Designing a minibinder against a Variovorax SUKH-3 domain-containing protein

The target is a SUKH-3 domain-containing protein from Variovorax.

Target sequence: MDYQFNEKLVSALEGAGWISRRKVKVSSYVLDWKNEGYKIFPGALRFAENFGGTVLKHPGYNGEGFDESCFDPSAASRRLDRSWVVEDYQILAKEELIPVGQGYSGHLTYLLGDGGGFYGGFDDYFCKIGNTVEDALANIIFAKGFEKISS

Starting binder sequence: MTEAQRKIDRQLDTIEIYSRQIKNDKRKLRSALKYIRDFIDEHRDDMTPEQRRFAEAIYRSVEARLEAA

Backbone model:
């Protein structure tokens, strides 16, 4: 199923570096996800196929300067200590999670849930970025606040 | 410096700052080591000798602190 991006968001994503018709092979992402012990679900494959390898340049979280979000599931899954996902993040999110990218100088890991939620994690910090991929990308691109999830 | 090397500089600065802020938290120190090792391995061919020495120094500092914690 294709994403339901509105016209404003499509324009902003393309201006930031997204190619709307992008479809990449995901076999290496799948291998790395499996090697790190993540359970793969259809939404993760769809996201990786369209966004895999994309670098979005967008305003910094606090509105200062520019940051980049890199959607490399392999790098994200290798760099994140999976114990945070299994022991903390999935319990808070109440859904299975898989790393799909990194942002804000590479420290915030983006995670996609099998229920459609989109999250950010960094050690004991965890937040919900959107209820859907569409919402999350809008919140990242337009520098909107993220909802911290307390433990 | 190339654009890739300038990005590496910014990322290393962030890694170094965060790593210093980790107190005696073994879990965070282990997570930092995993991150830093993968970062170094991924960017080895793009790093200058100075960047490589800095990245390895951060790694050794975190490693020593994990042993002491």
């Amino acid at each position: 199923m294709d994403y339901q991006f509105n016209e404003k968001l499509v324009s902003a994503l393309e201006g930031a570096g997204w190619i709307s018709r992008r479809k990449v092979k995901v076999s290496s992402y799948v291998l790395d996800w499996k090697n790190e012990g993540y359970k793969i679900f259809p939404g993760a494959l769809r996201f990786a196929e369209n966004f895999g390898g994309t670098v979005l340049k967008h305003p910094g979280y606090n509105g200062e300067g520019f940051d980049e979000s890199c959607f490399d599931p392999s790098a994200a899954s290798r760099r994140l200590d999976r114990s945070w996902v299994v022991e903390d993040y999935q319990i808070l999110a109440k859904e299975e999670l898989i790393p799909v990218g990194q942002g804000y100088s590479g420290h915030l890991t983006y995670l996609l849930g099998d229920g459609g939620g989109f999250y950010g994690g960094f050690d004991d910090y965890f937040c919900k970025i959107g209820n859907t991929v569409e919402d999350a990308l809008a919140n990242i691109i337009f520098a909107k606040g993220f909802e911290k999830i307390s433990s | 410096m190339t654009e890739a090397q300038r990005k590496i500089d910014r990322q290393l600065d962030t890694i170094e700052i965060y790593s210093r802020q980790i107190k005696n938290d073994k879990r965070k120190l282990r997570s930092a080591l995993k991150y830093i090792r993968d970062f170094i391995d991924e960017h080895r061919d793009d790093m200058t000798p100075e960047q490589r020495r800095f990245a390895e120094a951060i790694y050794r500092s975190v490693e020593a602190r994990l042993e002491a914690a």

All structures here, and all verdicts on whether a replacement strengthens, weakens or maintains binding, come from computation rather than measurement.

The first step, E42Q in binder helix 2, is predicted to be severely damaging. Glu42 forms salt bridges with the target's Arg78 and Arg79, although it also lies near the like-charged Asp72. Glutamine has a similar shape but no charge, and with it the binder cannot be placed reliably. In this sequence, attraction to the arginines seems to outweigh repulsion from the aspartate. The starting design remains the baseline, the best design so far and the one each step builds on.

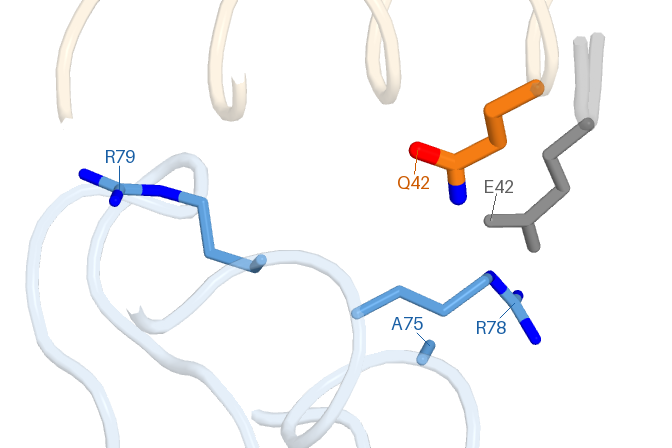
E42Q beside target Ala75, Arg78 and Arg79, with the old side chain in gray, the new one in orange and target residues in blue. The close-ups each come from a single predicted structure, whose polar contacts are dashed; a bond that most other predictions lack is treated as absent in the text.

Next comes Y18F/S31Y, also predicted to be very damaging. On helix 1, Tyr18 rests against target Phe122 and hydrogen bonds to Asp123; on helix 2, Ser31 hydrogen bonds to target Asp81 and Trp84. No dependable complex emerges. A tyrosine may not fit where the small serine sits, but the loss of the Tyr18 hydroxyl could contribute too.

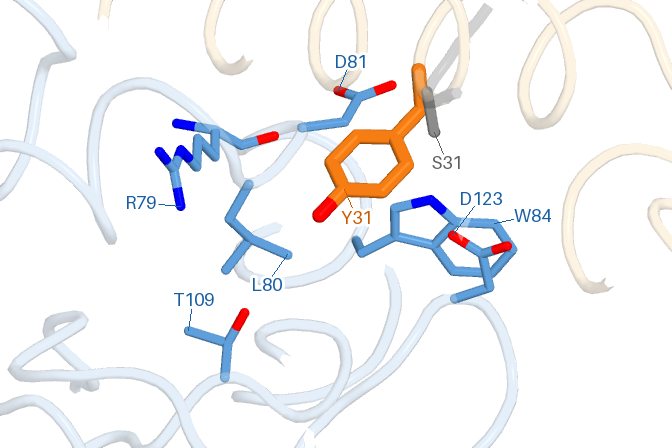
S31Y overlaid on the earlier pose, near target Asp81, Trp84 and Asp123.

For Y35F/R52L, the predicted effect is heavily damaging. Tyr35 on helix 2 lies against target Arg79 and hydrogen bonds to Gln102 and the Gly106 backbone. Phenylalanine packs against Arg79 and Gly106 without those bonds. Elsewhere, binder Lys34 gains packing, while Arg27 and Ser31 lose their hydrogen bonds to target Ser83 and Asp81, respectively. Position 52 on helix 3 makes no lasting target contact before or after, so any effect from it is presumably indirect.

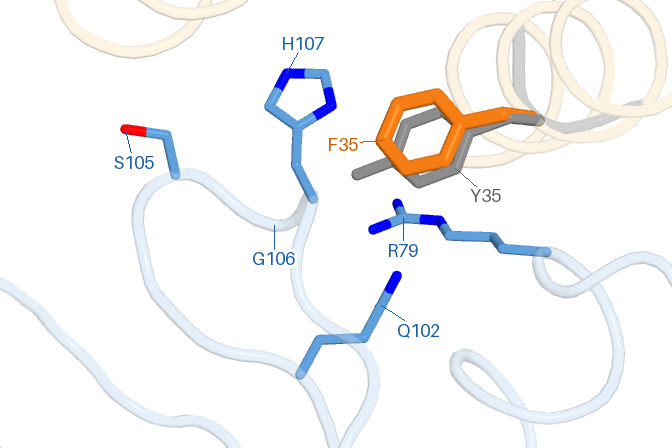
Y35F among target Arg79, Gln102, Gly106 and His107.

N24G, in the loop between the binder's first two helices, is predicted to be advantageous. Neither residue holds a contact with the target, so the interface does not explain the gain. Glycine allows backbone angles that are difficult for most residues and may ease the turn. Gly24 joins the baseline.

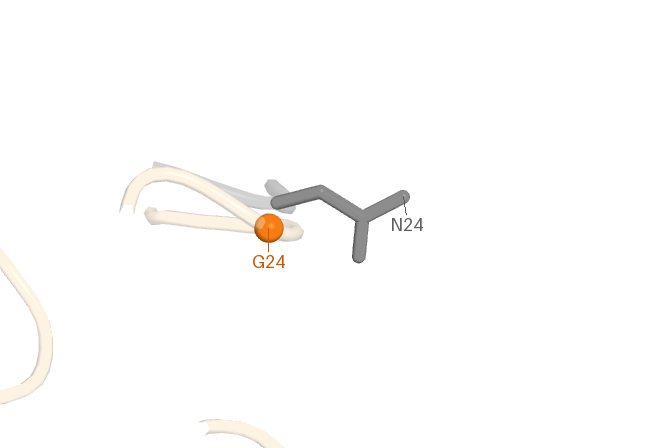
N24G in the binder loop, with no target residue near enough to draw.

The pair I15S/Y35F is predicted to be advantageous as well. Ile15 on helix 1 has no stable partner on the target, whereas serine hydrogen bonds to target His107. Phe35 gives up the bond to the target's Gly106 backbone but packs against Arg79, Gly106 and His107. Binder Tyr18 also loses its bond to target Asp123. Phenylalanine evidently can work here, which suggests either that R52L caused the earlier damage or that Ser15 or Gly24 compensates. Both replacements are carried forward.

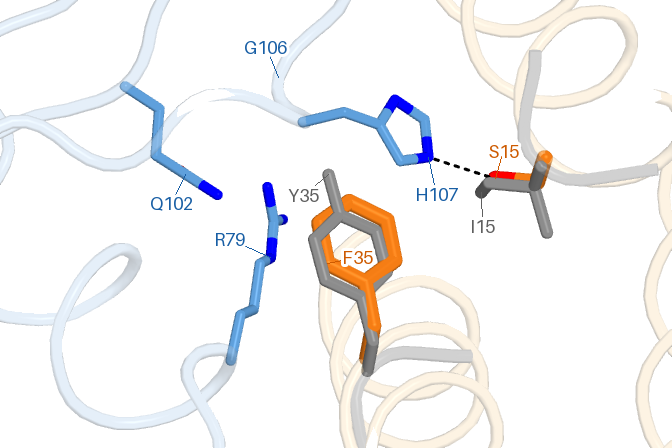
Y35F and I15S with target Arg79, Gln102, Gly106 and His107.

R30D/F39A, both on helix 2, is predicted to be strongly damaging. Arg30 only grazes target Asp81, as Phe39 does target Arg79, and neither replacement keeps a steady contact. The binder shifts, and helix 1 loses the packing of Gln11 and Thr14 against target Ser105 and of Tyr18 against His107. A new acid near Asp81 may be unwelcome, or the missing ring may unsettle the helices.

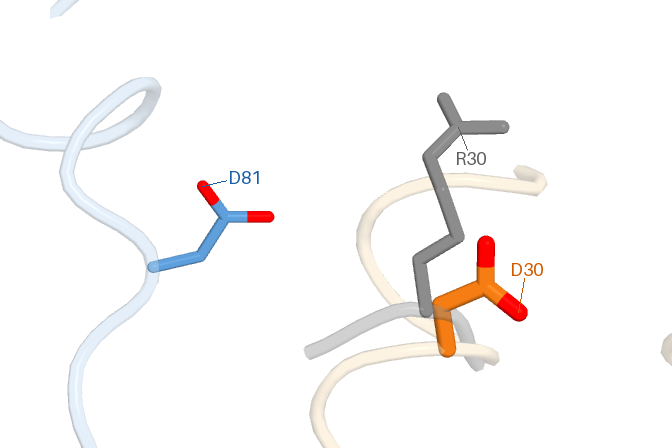
R30D next to target Asp81.

Q11E on helix 1 is predicted to be damaging. Gln11 sits against target Ser105, while glutamate merely brushes Tyr104 and His107. Binder Arg10 gains a hydrogen bond to target Tyr104 and Lys34 gains packing against Arg79, but binder Ser31 and His43 lose their bonds to Asp81 and Arg79. A neutral amide may suit this spot because it is easier to shield from water than a carboxylate.

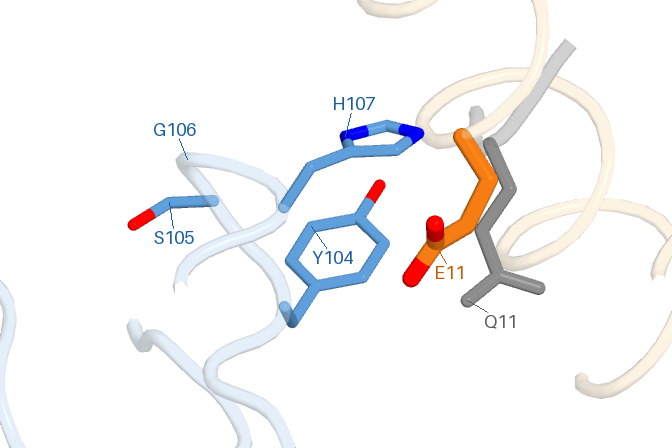
Q11E alongside target Tyr104, Ser105 and His107.

With S31K/F35Y, the predicted effect is severely damaging. The variant has no convincing docked arrangement. Tyrosine occupies position 35 in the starting design, where it lies against target Arg79 much as Phe35 does, so suspicion falls mainly on Lys31. Although lysine could in principle pair with target Asp81, it is probably too long to reproduce serine's close hydrogen bonds to Asp81 and Trp84.

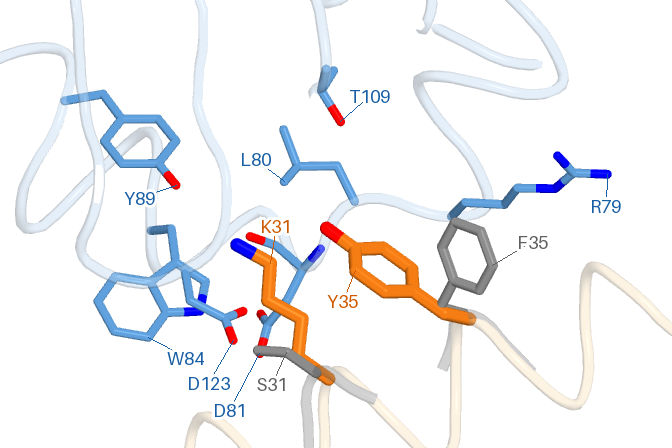
F35Y and S31K superimposed on the earlier pose, with target Arg79, Asp81, Trp84 and Tyr89.

R27K/K34T, on helix 2, is predicted to be highly damaging. Arg27 bridges to target Glu87 and Asp88, leans on Trp84 and hydrogen bonds to the Ser83 backbone. Binder Lys34 pairs with target Glu36, bonds to the Arg78 backbone and lies along Leu80 and Asp81. The new contacts cannot be modelled with confidence. Lysine lacks arginine's broad, flat hydrogen-bonding group, and threonine lacks lysine's reach and charge, so either could be responsible.

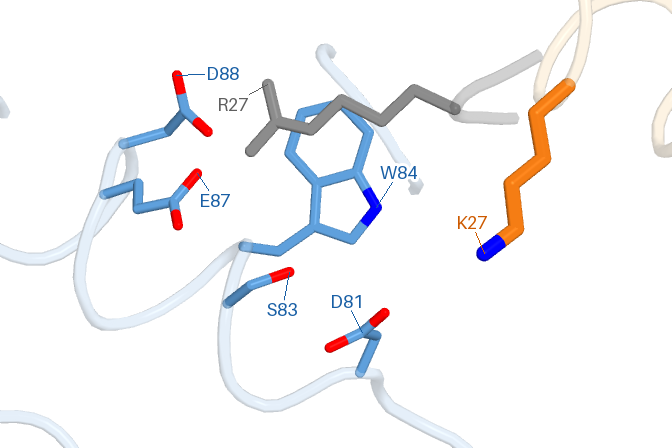
R27K facing target Ser83, Trp84, Glu87 and Asp88.

The step T14V/S31A is likewise predicted to be very damaging. Thr14 on helix 1 hydrogen bonds to target Ser105 and packs against it and His107, while binder Ser31 bonds to Asp81 and Trp84. Both replacements remove a hydroxyl with little change in size, and the binder's placement becomes uncertain. Shape alone appears insufficient at one or both sites.

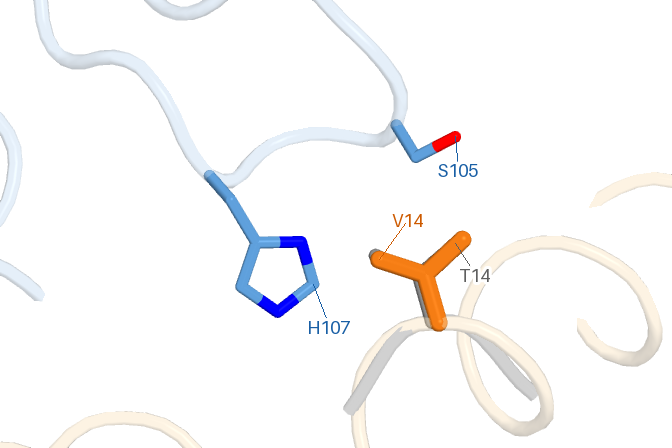
T14V laid over the earlier pose, beside target Ser105 and His107.

Y18R/K28L is predicted to be severely damaging. The Tyr18 ring lies against target His107 and Phe122, and Lys28 on helix 2 runs along target Asp123 and Asp124, forming a salt bridge with the latter. No reliable binding mode is found. Leucine would put a nonpolar group beside the acids, and arginine would bring a charge to an aromatic patch, so both are plausible costs.

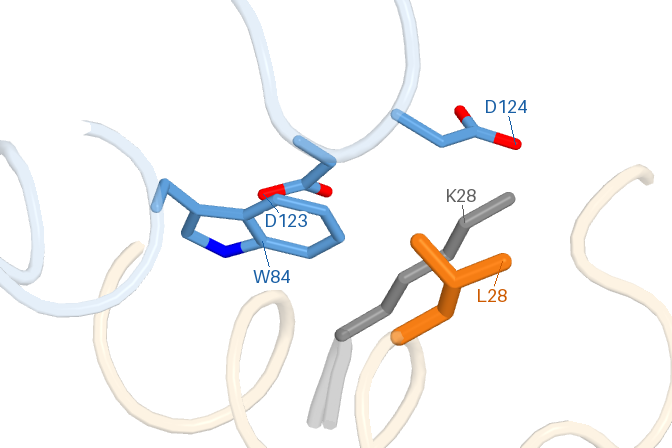
K28L near target Trp84, Asp123 and Asp124.

For K7N/K34E, a strongly damaging result is also predicted. Lys7 on helix 1 forms a salt bridge with target Glu68, as binder Lys34 does with target Glu36. Asparagine removes the first positive charge and glutamate reverses the second. Repulsion from Glu36 is a reasonable explanation, although there is no trustworthy structure to confirm it and Asn7 may share the blame.

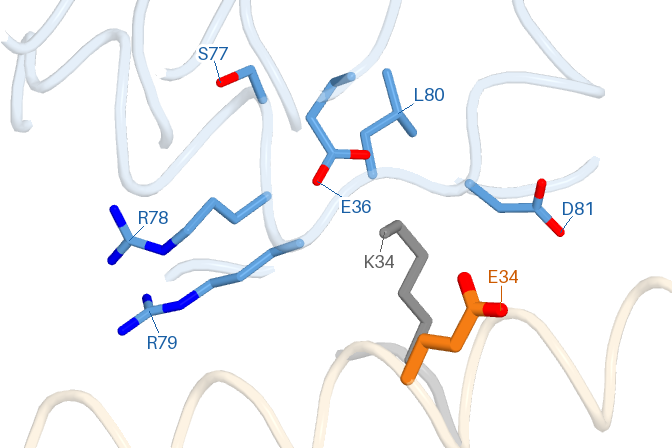
K34E mapped onto the earlier pose, with target Glu36, Arg78, Leu80 and Asp81.

R27W/E42Y is predicted to be heavily damaging. Bulky neutral rings replace charged residues toward opposite ends of helix 2, and no clear complex results. The likely cost is the salt bridges from Arg27 to target Glu87 and Asp88, those from Glu42 to target Arg78 and Arg79, or both, perhaps with crowding added.

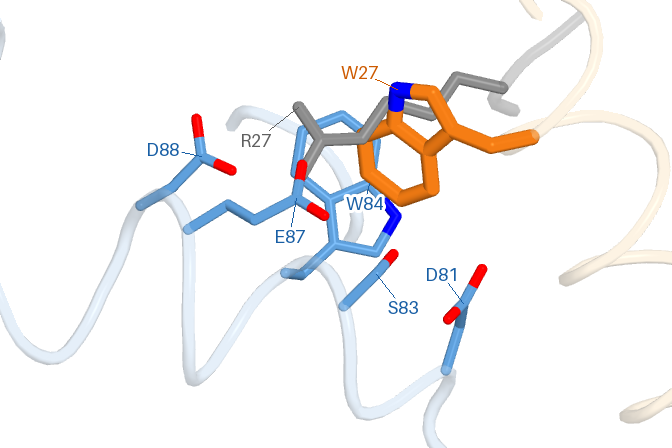
R27W overlaid on the earlier pose, near target Trp84, Glu87 and Asp88.

Y18V/H43F is predicted to be tolerated, leaving binding about unchanged. Val18 still touches target Phe122 but no longer reaches His107. On helix 2, Phe43 trades histidine's hydrogen bond to target Arg79 for a glancing contact. It seems that a smaller hydrophobic residue can serve at position 18 and that the His43 bond is dispensable. With no gain, the baseline keeps Tyr18 and His43.

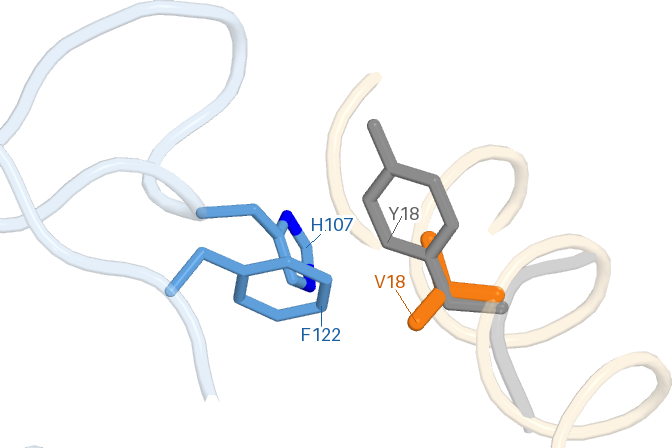
Y18V against target His107 and Phe122.

For S15A/F35N, the predicted effect is very damaging. Alanine cannot make Ser15's hydrogen bond to target His107, and asparagine lacks the ring that Phe35 sets against target Arg79, Gly106 and His107. The variant cannot be placed with any assurance, possibly because both replacements loosen its hold on the same patch.

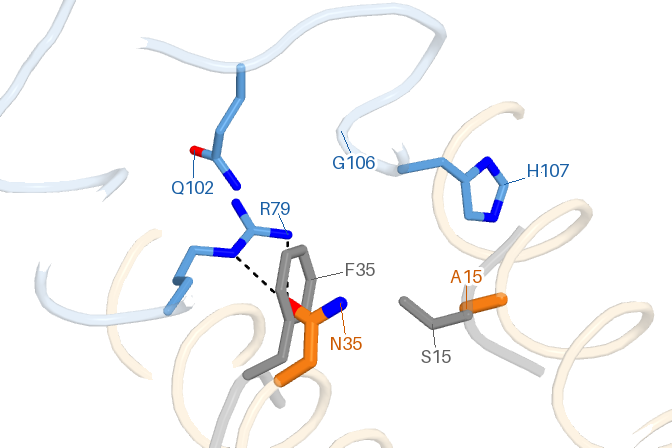
F35N and S15A around target Arg79, Gly106 and His107.

F39A on its own is predicted to be strongly damaging. Both phenylalanine and alanine only skim target Arg79, so the direct contact explains little. On helix 1, Gln11 and Thr14 again lose their packing against target Ser105, and Tyr18 leaves His107 while gaining packing and a hydrogen bond with Asp123. This echoes R30D/F39A and shows that F39A is enough to cause such damage. Phe39 may brace the binder so that helix 1 meets the target.

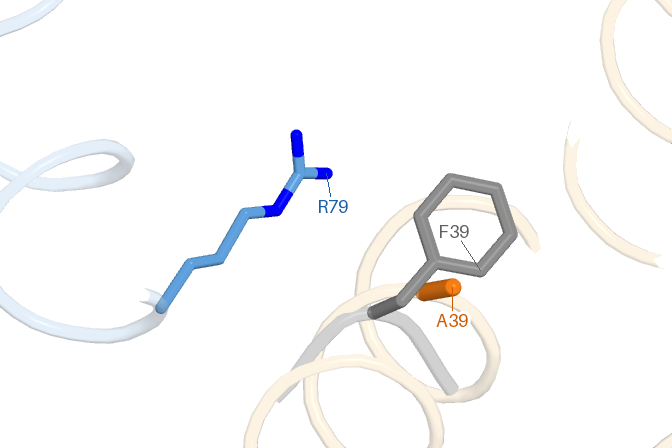
F39A beside target Arg79.

T14H/K28R is predicted to be severely damaging. In the baseline, Thr14 hydrogen bonds to target Ser105 and nestles against His107, while binder Lys28 forms a salt bridge with target Asp124. The variant's position is too uncertain to give new contacts. Histidine may be too bulky for threonine's place, and arginine keeps the charge but may not fit as lysine does; the two effects cannot be separated.

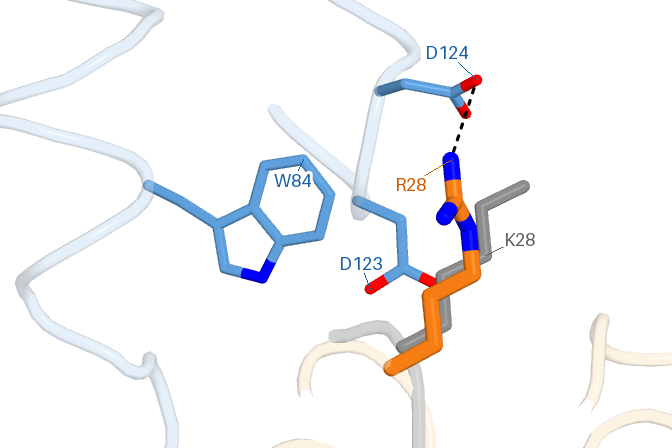
K28R near target Trp84, Asp123 and Asp124.

D38A/E42Q, on helix 2, is predicted to be advantageous. Both acids form salt bridges with target Arg78 and Arg79 beforehand. Afterward, Ala38 still packs against both arginines, and Gln42 hydrogen bonds to Arg79 without putting a negative charge near target Asp72. Binder Tyr18 regains its bond to Asp123 and loses contact with His107. Because E42Q alone is predicted to be so damaging in the starting design, context evidently matters. Alanine may spare the cost of partly burying Asp38, or the replacements already adopted may make the bridges unnecessary. Both changes enter the baseline.

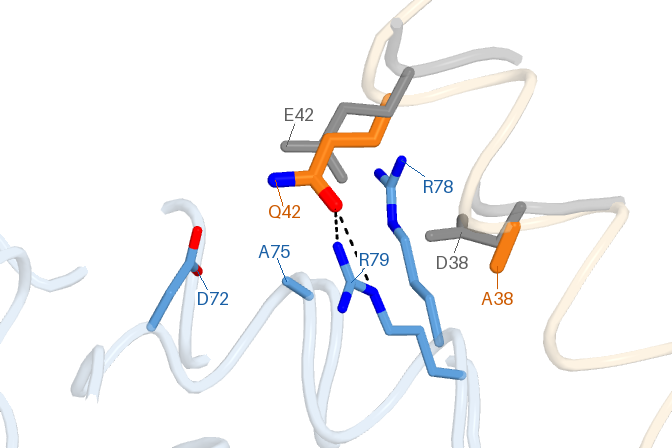
D38A and E42Q with target Asp72, Ala75, Arg78 and Arg79.

F35Y/Q42E, which restores two starting residues, is predicted to be tolerated, with binding about level. Tyr35 keeps phenylalanine's packing against target Arg79 and His107, and also touches Gly106 and hydrogen bonds to its backbone. Glu42 exchanges glutamine's hydrogen bond to target Arg79 for a salt bridge and rests against Ala75. This hints that Ser15 and Ala38 matter more than their partner replacements, though neither is tested alone. The baseline stays as it is.

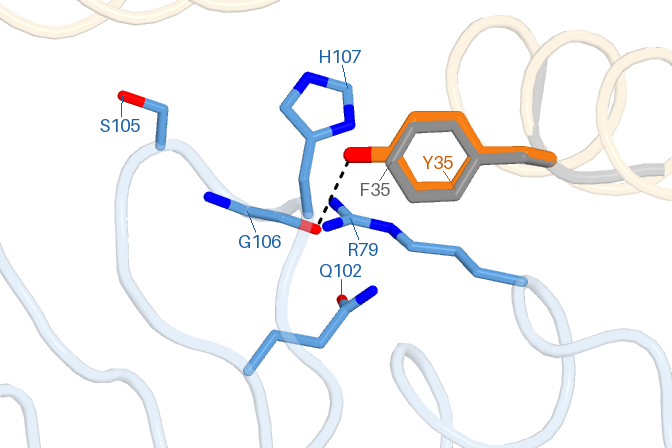
F35Y among target Arg79, Gln102, Gly106 and His107.

The best design overall carries I15S/N24G/Y35F/D38A/E42Q. It is predicted to bind far better than the starting design, and its interface is modelled with confidence.

Final binder sequence: MTEAQRKIDRQLDTSEIYSRQIKGDKRKLRSALKFIRAFIDQHRDDMTPEQRRFAEAIYRSVEARLEAA

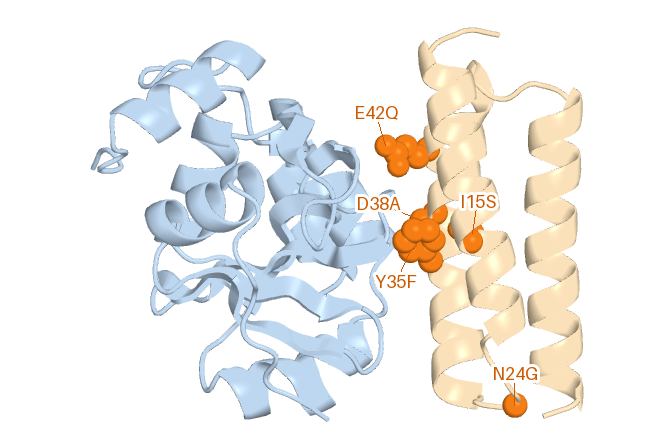
The whole final complex, with the target in pale blue, the binder in pale orange and the side chains that differ from the start as orange spheres.

Against this target, the predictions favor positive side chains facing its acids: binder Lys7 at target Glu68, Arg27 at Glu87 and Asp88, Lys28 at Asp124, and Lys34 at Glu36. They also favor small hydroxyl residues, with binder Thr14 and Ser15 beside target His107 and Ser31 bonding to Asp81 and Trp84. These positions are only changed in pairs, so their individual importance is inferred.

Around target Arg78 and Arg79, the favored arrangement is an aromatic ring at binder position 35, alanine at 38 and, in that setting, either glutamine or glutamate at 42. Position 18 appears to need a nonpolar surface against target Phe122, and position 11 does better with glutamine than glutamate. Binder Gly24 and Phe39 are favored despite little or no target contact. The predictions argue against bulky residues at 14 or 31, against removing or reversing the interface's positive charges, and against assuming that lysine and arginine are interchangeable.